Designing an antibody Fv against ApaG

How does a binder grip the side of a β-sheet? On the bacterial protein ApaG, the site mixes small residues, which leave backbone accessible, with greasy patches and scattered charges. A binder must cover the nonpolar surface while supplying partners for the polar groups it buries.

Target sequence: MHTTDSQPSARPDTPPDIEVIAVPTFLAQHSDVTQNRFVFAYSITLHNRGHEAARLLERHWIITHADGQTEVVRGPGVVGEQPLLEPGASYTYSSGAVIPTPVGTMHGDYLFVRANGERFTVPIPSFTLSIPRVLH

Starting design: VH: QVHLEESGGGLVKPGGSLRLSCVASGFESDDYEDSWIRQAPGKGLEWLSYINERLGLKSNADSMKGRFTISRDNARSSLYLQVHSLRVEDTAVYYCARGEYEGLIFGTPLDHWGQGTLVTVSS VL: QSALTQPPSASGTPGQRVTISCSGSSSDLEVNFIHWYQQLPGTAPKLLIYSNSSRPSGVPDRFSGSRSGTSASLAISGLRSEDEADYYCAAWVILELGHVFGTGTKVTVL

Predicted complex (target, then binder):
């Protein structure tokens, strides 16, 4: 029995040339369970594996809390910077998020442009924001 | 026409306390986060304390832990720094500064600064 | 506390290019964005460059910033007498929820 194909809307025919790696970290010292405040850092690495330069134009984040509520963040570049990624180049930045539940997820996409004006999106793979597991 | 104005500085004896104030005006968004920074005479800038009240975030520089308390009163558009157990080396100009943030994303550059208020700690 | 190191001074004649370095250790760099502040004599600091290379409205394009690894640089091209000031690099340190400032560089126009 084949699984139902529920893939999202059509994506570019070629795989993204830009690899996205996200590494989250829980910031226990700045969190407060009694106030439902859970603070995370996350590091994003963008690596251009393609043969053409591309400039990051916009970011789009979807942050989902454990209760199913979502937050959407859109903005130019990454904290106002729109880096040009040459072929083979990597760009890493860190940022933070505060969520009201001990677990949540982040995913989204980046909008890039090539020198010829062609725009394309690069998906950000979903990653989990979670407090460390505590076995009792 | 945005403006930050510090007050509450002055001459105080060692061991004393002060409450510094910073009044904000002309800002249209609630998505700001604030810091206190000081500069001793002839020295560089030293970050002291940070607050983002909407996200529930506060922090102090390690060297200031236990002596400085930051707070905010949004009804008065005011930021405060309560300073206890003052020492001669706390003599400095104290600045408030503000950065704008987006949504749940914080830690912005400080794009607005007040003029500073001088604290002199001397016997 | 601060891990950002700058030269204490830099100088040039009018029209020259001056660069100021800012460096820190890699363990302090959960921070990826370097900002620059200009402090004219007797005044409060002013944001000059943010997020490594972006200029706020009103900052002339003769000021430029760049970053490579754990080092950042501010360049002032076409140096003018009004550029005589102290310059500080800075970063947001996520693990501390705080800012860190560089040691400061006094720029003198000869």
């Amino acid at each position: 029995m084949h699984t139902t194909d529920s893939q999202p809307s059509a994506r570019p025919d070629t795989p993204p040339d830009i690899e996205v790696i996200a590494v989250p970290t829980f910031l226990a010292q700045h969190s407060d369970v009694t106030q439902n405040r859970f603070v995370f850092a996350y590091s994003i690495t963008l690596h251009n594996r393609g043969h053409e330069a591309a400039r990051l134009l916009e970011r789009h984040w979807i942050i989902t809390h454990a209760d199913g509520q979502t937050e959407v963040v859109r903005g130019p570049g990454v904290v106002g910077e729109q880096p040009l990624l040459e072929p083979g180049a990597s760009y890493t930045y860190s940022s933070g998020a505060v969520i009201p539940t001990p677990v949540g997820t982040m995913h989204g996409d980046y909008l890039f442009v090539r020198a010829n004006g062609e725009r394309f999106t690069v998906p950000i793979p979903s990653f989990t924001l979670s407090i460390p597991r505590v076995l009792h | 026409q945005v403006h930050l104005e510090e007050s509450g500085g002055g001459l105080v004896k060692p061991g004393g306390s002060l409450r510094l104030s910073c009044v904000a005006s002309g800002f249209e968004s609630d998505d700001y986060e604030d810091s206190w920074i000081r500069q001793a005479p002839g020295k560089g800038l030293e970050w002291l304390s940070y607050i983002n009240e909407r996200l529930g975030l506060k922090s102090n520089a390690d060297s200031m832990k236990g002596r400085f308390t930051i707070s905010r009163d949004n009804a008065r558009s005011s930021l405060y720094l309560q300073v206890h157990s003052l020492r001669v080396e706390d003599t400095a100009v104290y600045y408030c500064a503000r950065g704008e943030y987006e949504g749940l994303i914080f830690g912005t550059p400080l794009d607005h600064w007040g003029q500073g208020t001088l604290v002199t700690v001397s016997s | 506390q601060s891990a950002l190191t700058q030269p204490p001074s830099a100088s040039g004649t009018p029209g020259q290019r001056v660069t100021i370095s800012c460096s820190g250790s890699s363990s302090d760099l959960e921070v990826n964005f370097i900002h620059w502040y200009q402090q004219l004599p007797g005044t409060a600091p002013k944001l000059l460059i943010y997020s490594n290379s972006s200029r706020p409205s009103g900052v002339p394009d003769r000021f430029s910033g760049s970053r490579s690894g754990t080092s950042a640089s501010l360049a002032i091209s076409g140096l003018r007498s009004e550029d005589e000031a102290d310059y500080y690099c800075a970063a947001w340190v996520i693990l501390e929820l705080g800012h860190v400032f560089g040691t400061g560089t006094k720029v003198t126009v000869l």

The structures and effects described here come from a prediction model, and no binding was measured. Numbering runs sequentially along each chain, not by an antibody scheme. Binder residues are labelled heavy or light; all others belong to the target.

1. The mutant under evaluation carries heavy L104F with light F33K, S51G and S53T, and it is predicted to bind more loosely than the starting design. Heavy F104 gives up leucine's contacts with I63 and E71, while the light serines' hydrogen bonds to V79 and E81 disappear. Light K33 adds bonds to Y91 and the T92 backbone, apparently too little compensation.

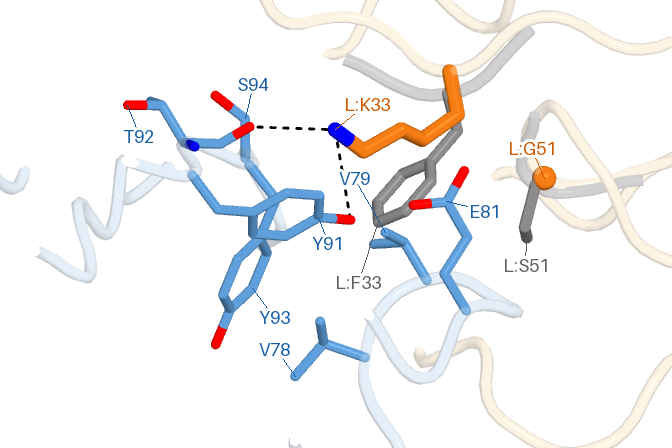
Light F33K and S51G near target V79, E81, Y91 and T92, with old side chains gray, new ones orange and target residues blue. The close-ups each come from a single predicted structure, whose polar contacts are dashed; the text counts only contacts that most of the models share.

2. In the model, heavy F106I with light S53A appears to compromise binding. The pose shifts: heavy I106, in CDR-H3, lies against A41 and S94 to G96, whereas phenylalanine covered G96 to V98. Light A53 cannot hydrogen-bond to E81, and the salt bridge from heavy E102 to R59 opens. The starting design stays.

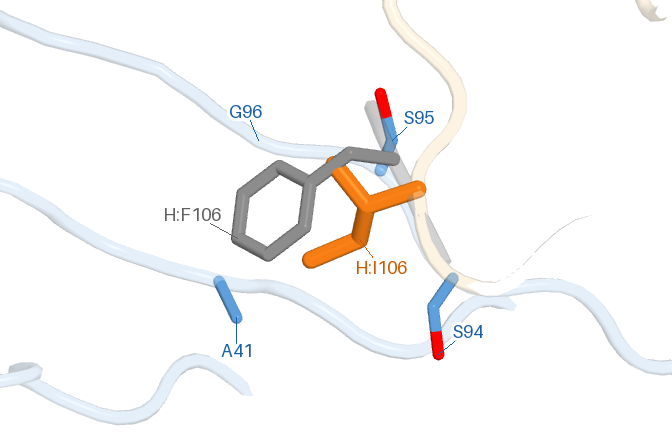
Heavy F106I near target A41, S94, S95 and G96, with the old binder laid onto the new pose.

3. For heavy G103Q, the predicted verdict is inconsequential. Glycine made no lasting contact, while glutamine hydrogen-bonds to E71 and rests against V73. Burying an amide costs it its water, which may offset the gain. The mutation is not kept here.

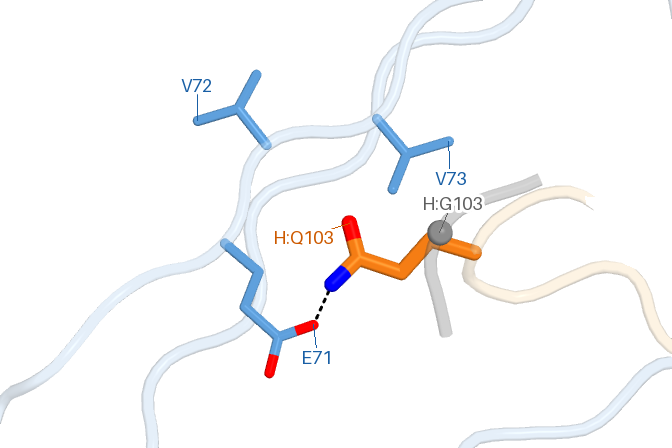
Heavy G103Q beside target E71 and V73.

4. The mutant under evaluation carries heavy G56F, G103Q and I105N with light I94F, and it is predicted to bind more tightly than the best design so far. Light F94, in CDR-L3, extends isoleucine's contacts with A41 and S95 to S94 and G96; a flat ring plausibly suits such small residues. Heavy F56 retains the backbone bond to R37, heavy Q103 again reaches E71 and V73, and heavy N105 only grazes V79. The R59 salt bridge is lost. All four mutations carry forward, though none can be credited individually.

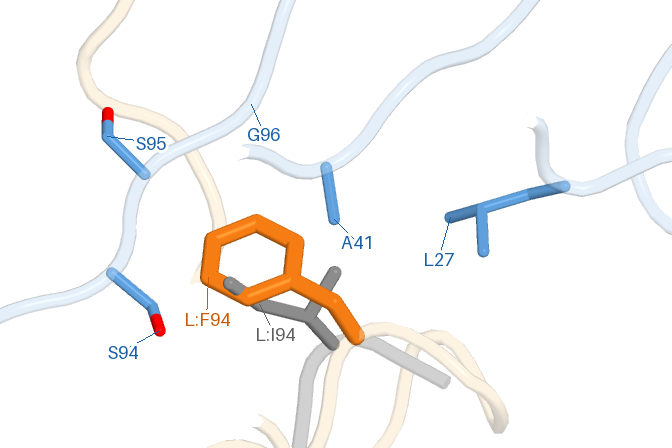
Light I94F near target A41, S94, S95 and G96.

5. In the model, heavy F106L with light F94L appears to weaken binding. Heavy L106 keeps G96 but loses A97 and V98, and light L94 no longer reaches G96. Both remain hydrophobic, so the likely deficit is ring size and shape. The phenylalanines stay.

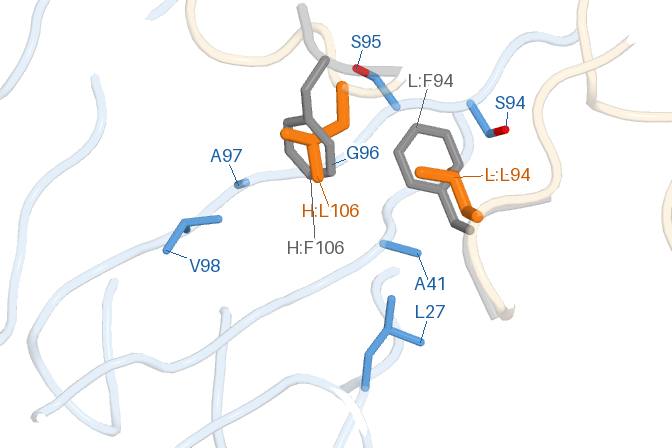
Light F94L and heavy F106L along target A41 and S94 to V98.

6. For heavy L55V and L104T with light S51D and L95N, the predicted verdict is detrimental. Heavy T104 preserves the backbone bond to S95 but abandons leucine's contacts with W61, I63, V73 and A97. Light D51 loses the bond to V79 and brings an acid near E81. Heavy V55 and light N95 keep their predecessors' contacts, so suspicion falls on the other two. None is kept.

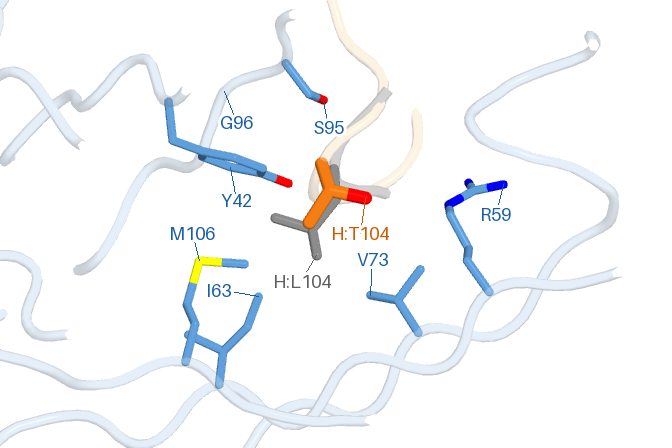
Heavy L104T near target I63, V73 and S95.

7. Heavy F106W is the mutation under evaluation, and the mutant is predicted to bind more tightly than the best design so far. Tryptophan covers G96, A97 and V98 as phenylalanine did, and its indole NH can donate the new hydrogen bond to the G96 backbone. That combination probably explains the gain, although the R59 salt bridge also returns and the light chain's bonds around E81 rearrange. The mutation carries forward.

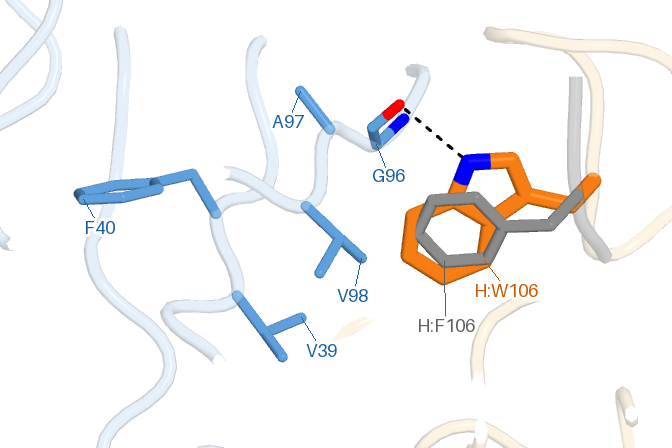
Heavy F106W against target G96, A97 and V98.

8. In the model, heavy N105P appears to compromise binding severely. Asparagine's contact with V79 goes, as do the bonds from heavy E102 to R59 and heavy Q103 to E71. Proline restricts the backbone and lacks an amide hydrogen, so it probably distorts CDR-H3. Asparagine stays.

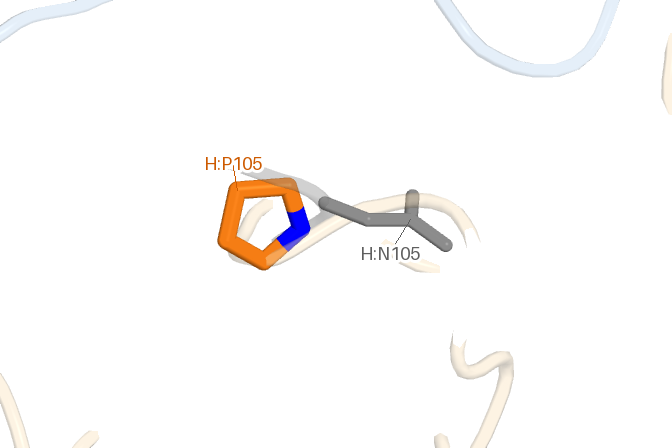
Heavy N105P, with the old binder laid onto the new pose and no target residue close enough to draw.

9. For heavy L55S, F56L and L104R with light Y50H, the predicted verdict is unfavorable. Heavy R104 holds V73 and the S95 backbone but loses W61, I63 and A97; a charge seems ill suited to this greasy patch. Heavy S55 releases V98, heavy L56 loses the backbone bond to R37, and light H50 makes no lasting contact. The set is dropped.

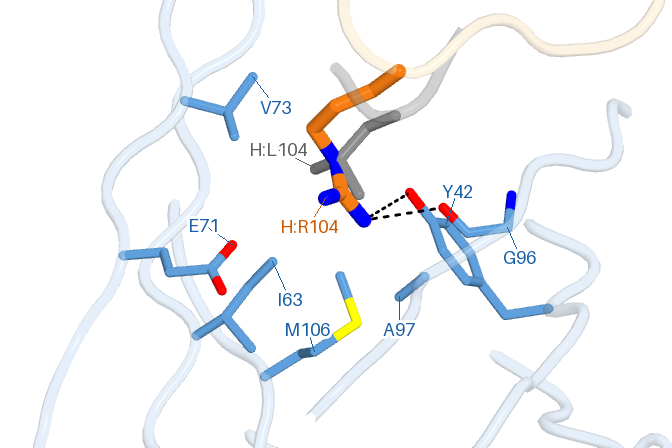
Heavy L104R near target I63, V73 and A97.

10. The mutant under evaluation carries light N32T and Y50N, and it is predicted to bind more tightly than the best design so far. At framework position light 50, tyrosine merely brushed E81, whereas asparagine hydrogen-bonds to it. Light T32 gains only a glancing contact with S94, and heavy W106 slips off A97 and V98. The new bond is the likelier benefit, but it is not tested alone. Both mutations carry forward.

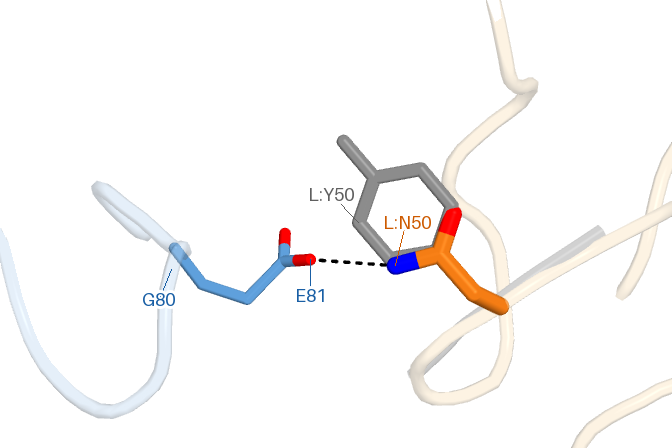
Light Y50N beside target G80 and E81.

11. In the model, heavy L57I with light V31I, F33Y and F94E appears to weaken binding greatly. Light I31 loses valine's contact with S43 and backbone bond to S94, and light Y33 loses Y91 and Y93. Light E94 bonds to the G96 backbone but probably pays for burying a charge. Light L95 also releases Q29 and H30, while heavy I57 gains V39. All four are discarded.

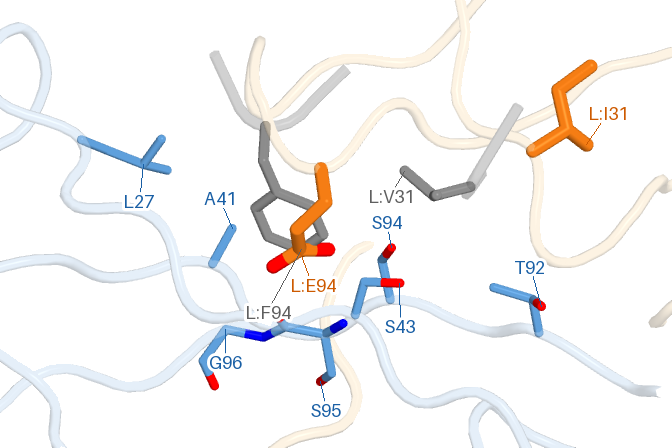
Light F94E and V31I near target A41, S43, T92, S94 and G96.

12. For light F94I with L97Y, the predicted verdict is detrimental. Light I94 retains only S94 from the ring's footprint, losing A41, S95 and G96. Light Y97 adds V39 to the existing H30 contact, apparently without making up the difference. Neither is kept.

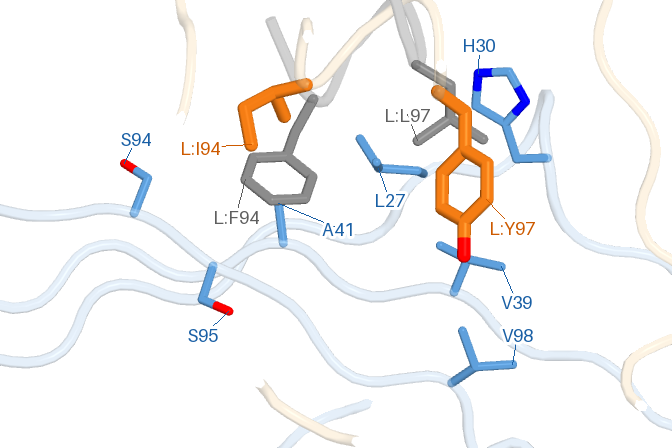
Light F94I and L97Y near target H30, V39, A41 and S94.

13. Heavy E102Q is the mutation under evaluation, and the mutant is predicted to bind more loosely than the best design so far. Glutamine has nearly glutamate's shape but no charge, and the R59 salt bridge vanishes. The charge therefore seems useful, although mutant 4 improved while losing this bridge. Glutamate stays.

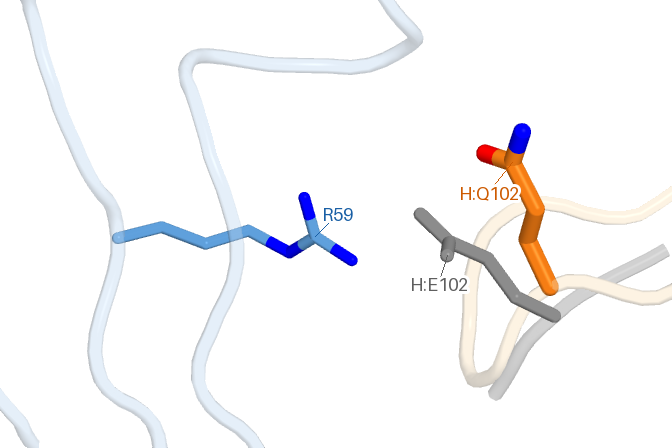
Heavy E102Q beside target R59.

14. In the model, heavy L55N with L104V appears to compromise binding severely. No reliable arrangement of the complex emerges, so new contacts cannot explain the result. The replaced leucines touched V98 and the patch around W61, respectively, and losing both nonpolar anchors may be too much. Neither mutation is kept.

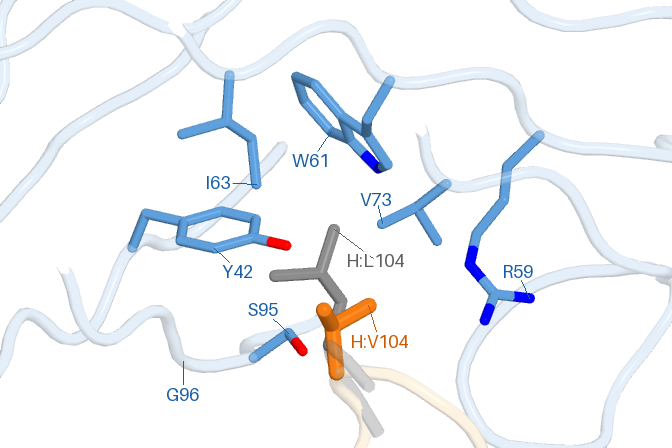
Heavy L104V near target W61, I63 and V73.

The best design overall is mutant 10, which carries heavy G56F, G103Q, I105N and F106W with light N32T, Y50N and I94F. Its interface is modelled with confidence, and it is predicted to bind far better than the start.

Final design: VH: QVHLEESGGGLVKPGGSLRLSCVASGFESDDYEDSWIRQAPGKGLEWLSYINERLFLKSNADSMKGRFTISRDNARSSLYLQVHSLRVEDTAVYYCARGEYEQLNWGTPLDHWGQGTLVTVSS VL: QSALTQPPSASGTPGQRVTISCSGSSSDLEVTFIHWYQQLPGTAPKLLINSNSSRPSGVPDRFSGSRSGTSASLAISGLRSEDEADYYCAAWVFLELGHVFGTGTKVTVL

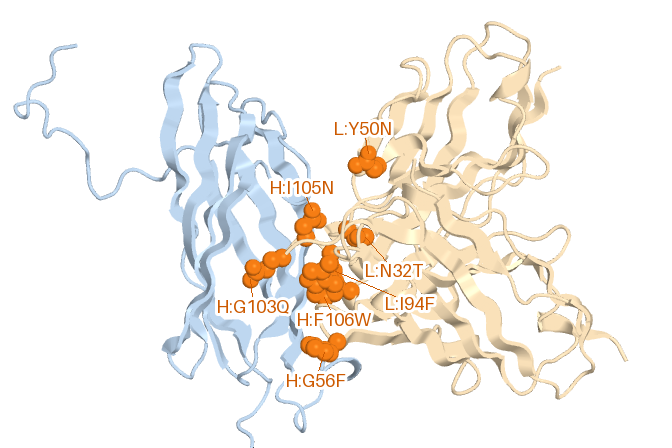
The final complex, with the target pale blue, the binder pale orange and side chains that differ from the start as orange spheres.

What does this target want? The predictions favor aromatic rings over the small residues around G96: tryptophan at heavy 106, which also bonds to the backbone, and phenylalanine at light 94. They favor leucine at heavy 104 for the patch of W61, I63, V73, A97 and M106, though every replacement there came with other mutations. Around this core, the favored design sets heavy L55 against V98, light F33 against V79, Y91 and Y93, and heavy E102 opposite R59. Neutral donors at light 50, 51 and 54 meet E81, and backbone bonds come from heavy 56 and light 31 and 95.

The predictions argue against proline at heavy 105 and a neutral amide at heavy 102. With less certainty, they disfavor shrinking the two rings, placing charge at heavy 104 or light 94, and removing the donors near E81.